# A minibinder against a DUF3455 protein from Beijerinckiaceae

The surface covered by the binder consists of an exposed strand, the strand running beside it and several loops rich in acidic residues. It belongs to a DUF3455 domain-containing protein from Beijerinckiaceae. Whether each change helped or hindered binding was predicted by computation, as were all structures, and nothing was checked by experiment.

Target sequence: MSSFEPAGAAGDINVKKIYAAMLLSVLSGSAMGQDALAPPAGERKLFEFSADGVQIYVCKPKDVEAHKEQGLAWVFDAPDAVLFDADGKQAGKHAKGPSWTLSDGSSVEAESSAKRPSPKPDSIPWLLLKVKSHQGKGKLDAVNYIRRVDTDGGAEPTDSCDAVHNGETARIPYSATYQFFGQ

Starting binder sequence: QRLDRAILYLARARRRNRRRRRYRPTLIRRKDGRERGVRIQYSGRSEFVSAEDPNFEERLRDLLRRLR

The predicted pose of the binder on its target:
Amino acid sequence: MSSFEPAGAAGDINVKKIYAAMLLSVLSGSAMGQDALAPPAGERKLFEFSADGVQIYVCKPKDVEAHKEQGLAWVFDAPDAVLFDADGKQAGKHAKGPSWTLSDGSSVEAESSAKRPSPKPDSIPWLLLKVKSHQGKGKLDAVNYIRRVDTDGGAEPTDSCDAVHNGETARIPYSATYQFFGQ
Amino acid sequence: QRLDRAILYLARARRRNRRRRRYRPTLIRRKDGRERGVRIQYSGRSEFVSAEDPNFEERLRDLLRRLR
């Protein structure tokens, strides 16, 4: 912050404040938009896998306040996907947690920390996720962040979800790329 | 199980071919685990193939073939 004062025109103090504020606002806005899904500094991409599978939704009552009439909704349940390496070989699975488990037996669970809309319609957002637990031993041991990009599909179904359909599930195809980061 | 495999095939085909018409298949299962059917959404339209149709798999295959 201290290094970002522009080479400013001398003169009216109010003019310098407005000019500096405008410059700082522009720089801050551009940097924030550009880095929305960047992991923290020091985290570098270790590897990535493509994913093909489904997003699973369940038709059930919403978790809402008691004073309102409550309808049912498609509530996200879990992914069910296969992970592939660059050669198209199965490398692992992606399932409830959300969790990632590789063929070497290493596994992680993570939680979303940032998201952006997919550029493709009817697609789940791009995400940055922070790993919260590790299991087993293998390639995932060093992973601290996961980024989901290039999402295609998986968005909530438009089919009816009401009392007649209570308890129904919808399995919606999606694909994505999962990038794995660590120090 | 046959429907899960078909859905994965569709997802893979969409990913590999960016020129293909965009469509969104949804597999819906009833509470007891039986399939209700598959809905295909594309280009502002929606078609549903019921799992109770005796020709379900052939009809689904024909629909997806027309969308390629």
């Amino acid at each position: 912050m201290s290094s970002f004062e522009p080479a400013g025109a001398a003169g009216d103090i109010n003019v310098k404040k407005i000019y500096a504020a405008m410059l700082l606002s522009v720089l801050s806005g551009s940097a924030m938009g550009q880095d929305a899904l960047a992991p923290p500094a020091g985290e570098r991409k270790l590897f990535e896998f493509s994913a093909d599978g489904v997003q699973i939704y369940v038709c059930k009552p919403k978790d809402v306040e008691a004073h309102k009439e409550q309808g049912l909704a498609w509530v996200f349940d879990a992914p069910d996907a296969v992970l592939f390496d660059a050669d198209g070989k199965q490398a692992g699975k992606h399932a409830k947690g959300p969790s990632w488990t590789l063929s070497d037996g290493s596994s992680v669970e993570a939680e979303s920390s940032a998201k952006r809309p997919s550029p493709k319609p009817d697609s789940i957002p791009w995400l940055l996720l922070k790993v919260k637990s590790h299991q087993g031993k293998g390639k995932l041991d060093a992973v601290n962040y996961i980024r989901r990009v290039d999402t295609d599909g998986g968005a909530e179904p438009t089919d009816s979800c009401d009392a007649v359909h209570n308890g129904e599930t919808a399995r919606i195809p999606y694909s994505a790329t999962y990038q794995f980061f660590g120090q | 199980q046959r429907l899960d495999r078909a859905i994965l095939y569709l997802a893979r085909a969409r990913r590999r071919n960016r020129r293909r018409r965009r469509y969104r298949p949804t597999l819906i299962r009833r509470k007891d685990g039986r399939e209700r059917g598959v809905r295909i959404q594309y280009s502002g339209r929606s078609e549903f193939v019921s799992a109770e149709d005796p020709n379900f798999e052939e009809r689904l295959r024909d629909l997806l073939r027309r969308l390629r």

In the starting model, binder Leu27 and Arg29, on the first strand, formed backbone hydrogen bonds with target Arg171 and Thr169. The binder's first helix reached target Asp52, while its Arg22, Arg36 and Arg39 made salt bridges with target Asp152, Glu168 and Asp159, respectively. Each design carried one or two swaps and was compared with the reference, the best design up to that point.

## Position 28 on the first strand

With I28K, the modelled interface improved, and the design became the reference. Binder Ile28 had rested against target Asp159 and Glu168, placing a hydrocarbon beside acidic groups. Lysine formed a salt bridge with Asp159 and lay against target Trp74 and Ala170, so its long, positively tipped chain probably suited this mixed surface better. The pose also shifted: binder Ile7 and Ala11 gained contacts along target Asp52 to Val54, while binder Arg12 left Asp52 and Arg36 left target His165.

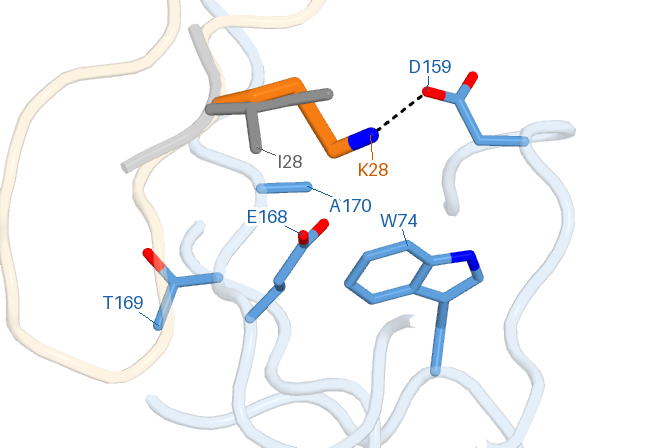
I28K near target Trp74, Asp159 and Ala170, with the old binder laid onto the new pose, the old side chain gray, the new one orange and target residues blue. Here and below, any dashes link polar atoms that lie close in one sampled model; the text counts only contacts that most of the models share.

K28Q caused the modelled interface to deteriorate, and lysine was retained. Glutamine gave up the salt bridge and the contacts with target Trp74 and Ala170, only grazing Thr169. Binder Gln41 gained a hydrogen bond to target Asp159, but some of the helix contacts disappeared. Since both isoleucine and glutamine fared worse than lysine, the position appeared to call for positive charge rather than polarity alone.

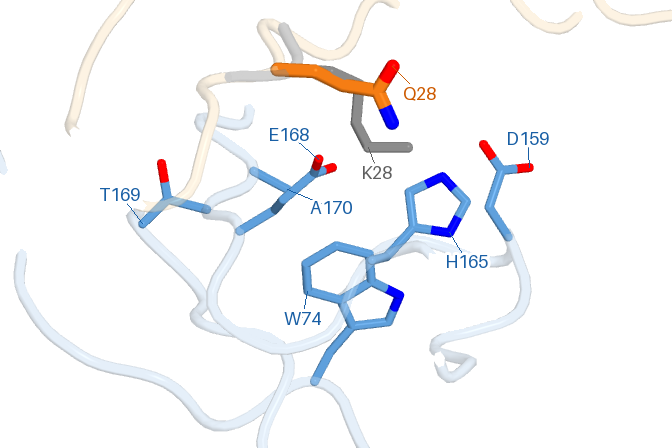
K28Q with target Trp74, Asp159, Thr169 and Ala170.

## The second strand and outlying positions

R19M+R61K left the modelled interface essentially unchanged and was not carried forward. Binder position 19 lies in a loop and position 61 in the second helix, and neither engaged the target consistently before or after the swaps. Binder Arg36 lost some packing against target Glu168, at no evident cost.

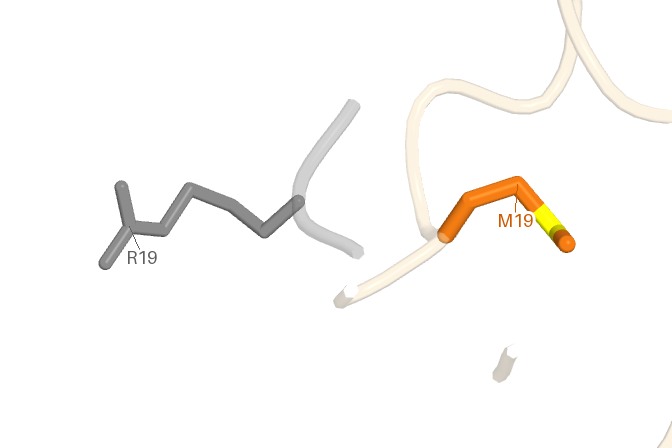
R19M, with the old binder laid onto the new pose and no target residue near enough to draw.

For R39P+R61K, the modelled interface deteriorated sharply, and the binder could no longer be placed reliably. Binder Arg39, on the second strand, had formed a salt bridge with target Asp159. Proline lacks both that charge and the backbone amide hydrogen used in strand pairing. The earlier tolerance of R61K made proline the likelier cause, although neither swap was tested alone.

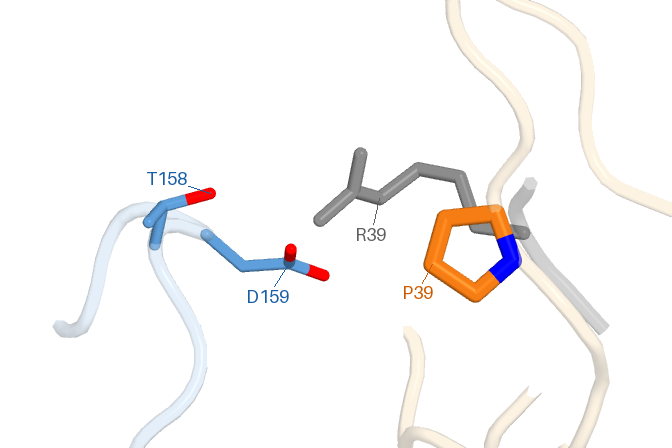
R39P beside target Thr158 and Asp159, with the variant laid onto the earlier design's pose.

R39E likewise brought a severe deterioration of the modelled interface. No dependable pose emerged, so the glutamate's contacts could not be described. In the reference arrangement, it would have put a negative charge next to target Asp159, plausibly turning attraction into repulsion.

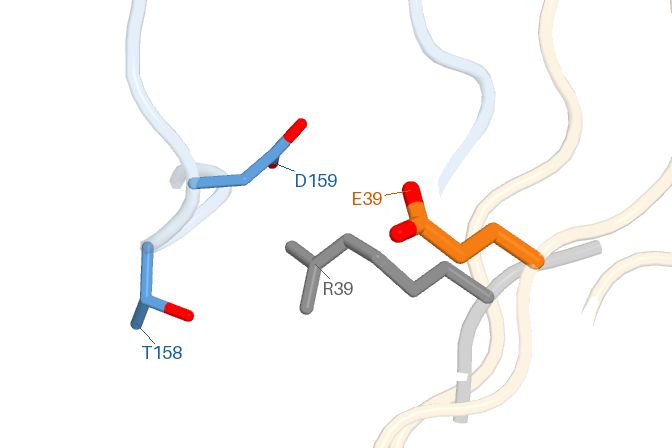
R39E beside target Thr158 and Asp159.

The modelled interface deteriorated with E57R. Neither residue at this position in the binder's second helix held a lasting contact with the target. Elsewhere, binder Arg24 lost its salt bridge with target Asp122, and binder Ile7 left target Gly53. Local contacts did not explain these distant losses, but adding positive charge to the binder was evidently not helpful everywhere.

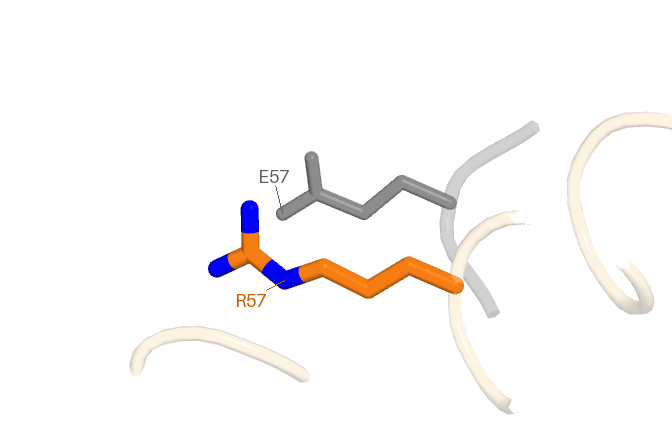
E57R, with no target residue near enough to draw.

R36K improved the modelled interface greatly and was adopted into the reference. On the binder's second strand, arginine had both leaned against target Glu168 and formed a salt bridge with it; lysine kept only the bridge. Binder Ile7 and Thr26 also lost contact with target Gly53 and Ala170, respectively. The smaller charged group may have been easier to accommodate, but the contacts did not account for so large a gain.

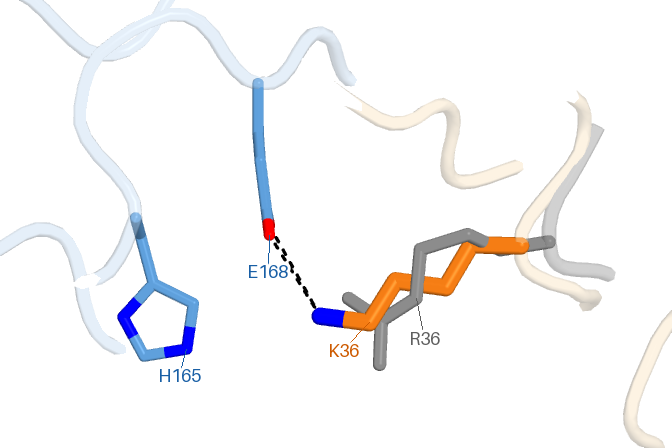
R36K with target His165 and Glu168.

Under R39Q, the modelled interface deteriorated, so arginine stayed. Glutamine still reached target Asp159, through a hydrogen bond in place of the salt bridge, and binder Thr26 regained contact with target Ala170. Together with the proline and glutamate designs, this suggested that a positive partner suited Asp159 best, with a neutral hydrogen-bond donor a partial substitute.

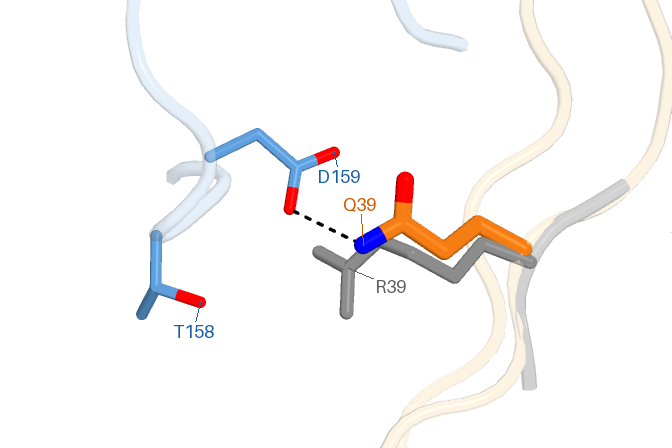
R39Q beside target Thr158 and Asp159.

## The first helix and the paired strands

L10E+K36H led to a deterioration of the modelled interface. Binder Leu10, in the first helix, had lain against target Pro173, whereas glutamate found no regular partner. At binder position 36, the shorter and usually neutral histidine only brushed target Glu168. Binder Asp4 gained a salt bridge with target Arg171, while binder Arg14 lost its bridge to target Asp152. Each swap removed an interaction, so either could have been responsible.

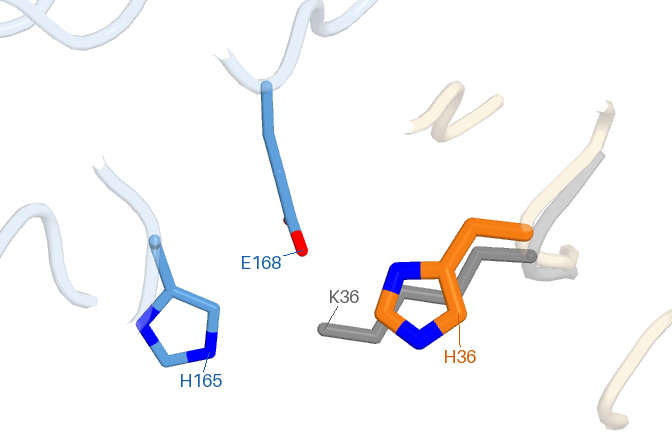
K36H with target His165 and Glu168.

With T26R+K31Q, the modelled interface deteriorated markedly, leaving no trustworthy pose. In the reference, binder Thr26 had sat against target Ile172, and Lys31, in the loop after the first strand, against target Gly167. A long arginine might have crowded the paired strands, and glutamine removed a positive charge near an acidic surface. The two effects could not be separated.

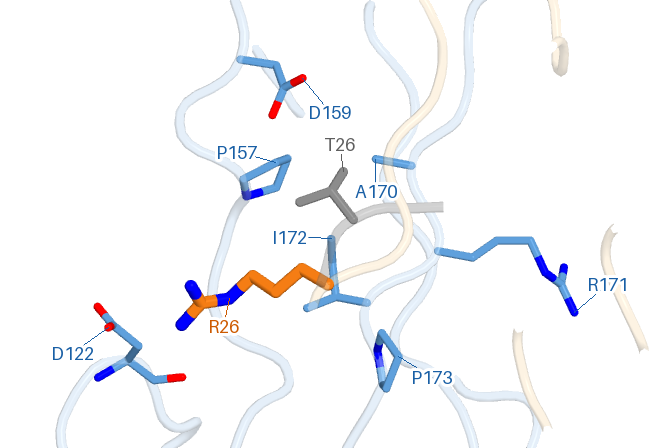
T26R near target Asp159, Ala170 and Ile172, with the variant laid onto the earlier design's pose.

R19E+L27K also produced a large deterioration of the modelled interface, and the binder's position became uncertain. Binder Leu27 had paired with the backbone of target Arg171 while its side chain covered Arg171 and Pro173. Lysine would have brought a like charge to that arginine and weakened the nonpolar contact. Binder Arg19 had no stable partner, but reversing its charge may also have mattered, since it was previously only neutralized.

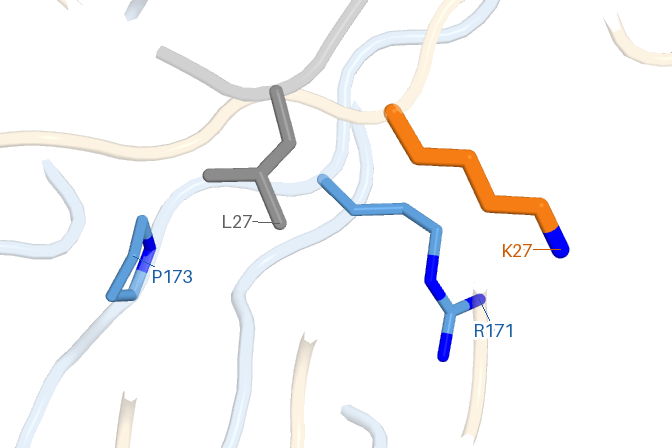
L27K with target Arg171 and Pro173.

An improvement in the modelled interface followed A11L+P25A, and both swaps entered the reference. Binder Ala11 had scarcely reached target Asp52, whereas leucine extended from the helix to Asp52, Gly53 and Pro173. On the first strand, Ala25 preserved the contact that proline had made with target Pro173. Binder Arg24 also gained a hydrogen bond to the backbone of target Ala155, although binder Arg14 and Arg29 lost some packing. Leucine may have filled a gap and alanine may have relaxed the strand, but neither contribution was isolated.

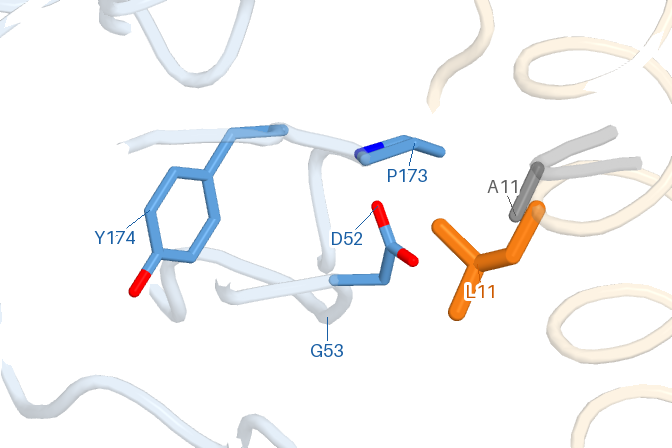
A11L with target Asp52, Gly53, Pro173 and Tyr174.

The modelled interface improved with L10I+K31P, which became the new reference. Binder Leu10 was by then only skimming target Pro173, and isoleucine settled against it. Pro31 kept the binder loop's contact with target Gly167 and extended it to Glu168. At target Asp152, binder Arg20 formed a salt bridge as Arg14 withdrew, and binder Arg15 lost packing against target Asp52. Closer helix contact, a stiffer loop or both could have explained the gain.

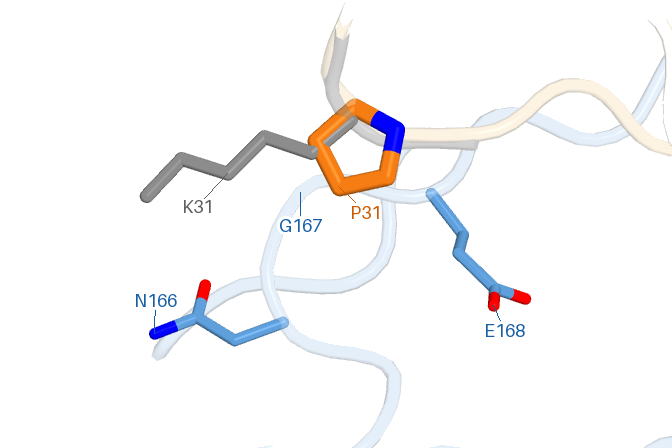
K31P with target Asn166, Gly167 and Glu168.

## Around target Asp152, Pro173 and Ile172

R14H+R29Q made the modelled interface deteriorate substantially. Binder Arg14, in the first helix, had only a marginal contact with target Pro173, whereas histidine formed a hydrogen bond with target Asp152. Binder Gln29 kept the backbone pairing with target Thr169, added a hydrogen bond to it and removed the like charge beside target Arg171. These changes looked favorable locally, but binder Arg20 lost its salt bridge with Asp152, and binder Arg22 its hydrogen bond to the backbone of target Pro121. Those losses may have outweighed the gains, though neither swap could be singled out.

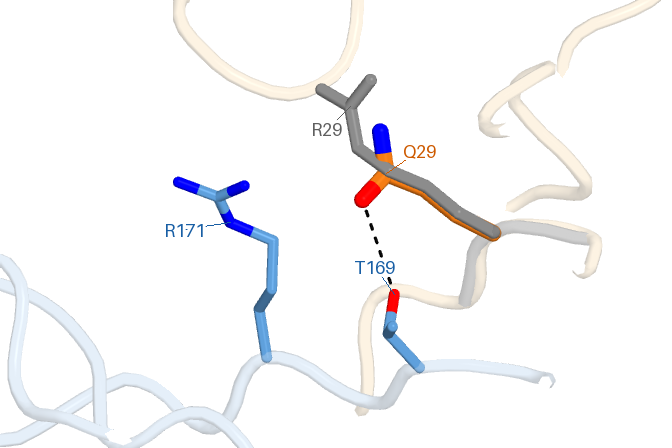
R29Q with target Thr169 and Arg171.

R14Q on its own gave a deterioration of the modelled interface. Glutamine made no persistent contact, even as binder Leu11, Thr26 and Lys28 gained interactions with target Tyr174, Asp159 and Trp74, respectively. The contacts offered little explanation. Both designs lacking Arg14 had fared worse, so its charge may have helped at a distance from the target's acidic loops.

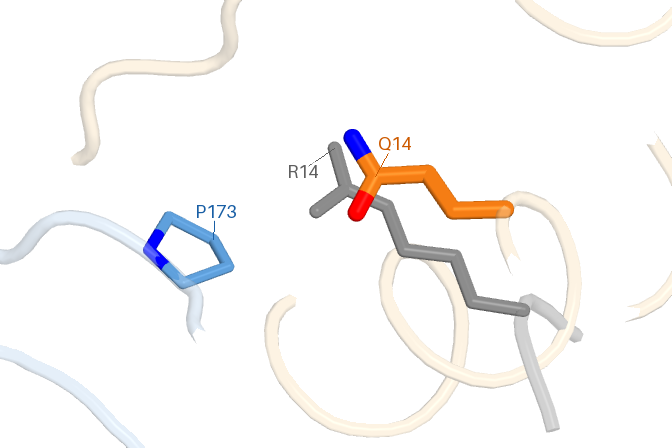
R14Q near target Pro173.

After T26Y, the modelled interface deteriorated, and threonine was kept. Tyrosine preserved the binder's contacts with target Asp159 and Ile172, reached Pro157 and formed hydrogen bonds with the backbone and side chain of Thr158. Binder Lys28 and Gln41 gained contacts as well, so the result was not explained by lost interactions. As with the arginine tried earlier, a bulky residue may have fitted this strand position less comfortably than threonine.

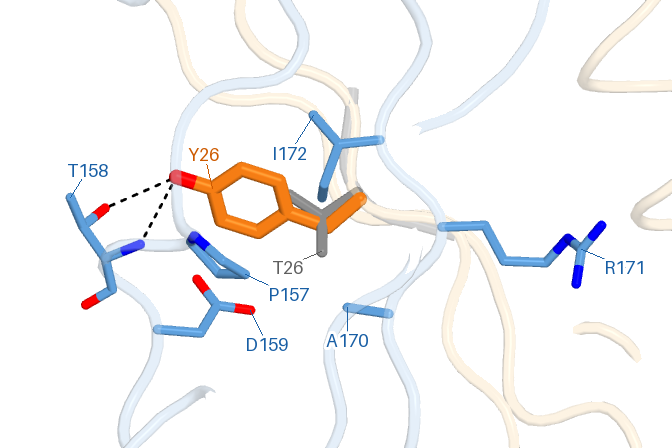
T26Y with target Pro157, Thr158, Asp159 and Ile172.

## The interface as a whole

The best design carried L10I+A11L+P25A+I28K+K31P+R36K. Its modelled interface was greatly improved over the start and was predicted with confidence.

Final binder sequence: QRLDRAILYILRARRRNRRRRRYRATLKRRPDGREKGVRIQYSGRSEFVSAEDPNFEERLRDLLRRLR

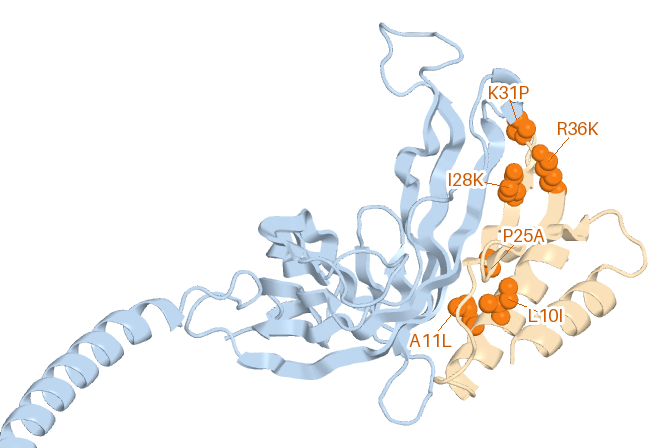
The final complex, with the target pale blue, the binder pale orange and side chains that differ from the start shown as orange spheres.

The predictions favored a binder that paired its first strand with target Thr169 and Arg171, through the backbone of binder positions 29 and 27. Beside this pairing, nonpolar side chains at binder positions 7, 10, 11, 25 and 27 covered target Gly53, Val54, Pro173 and the side chain of Arg171. Compact threonine suited binder position 26, against target Ile172, and proline was accommodated in the loop at position 31.

Around that core, the models favored positive charges placed at the target's acidic residues. Binder Lys28 and Arg39 served Asp159, while Lys28 and Lys36 served Glu168, with lysine preferred over arginine at position 36. Binder Arg15, Arg20, Arg22 and Arg24 engaged target Asp52, Asp152 and Asp122, although these arginines were never varied.

The predictions argued against removing the charge at binder positions 14, 28 or 39, and especially against reversing it at 39. They also disfavored a bulky residue at 26 and arginine at 57. With less certainty, because the swaps came in pairs, they discouraged charged residues at 10 or 27 and histidine at 36.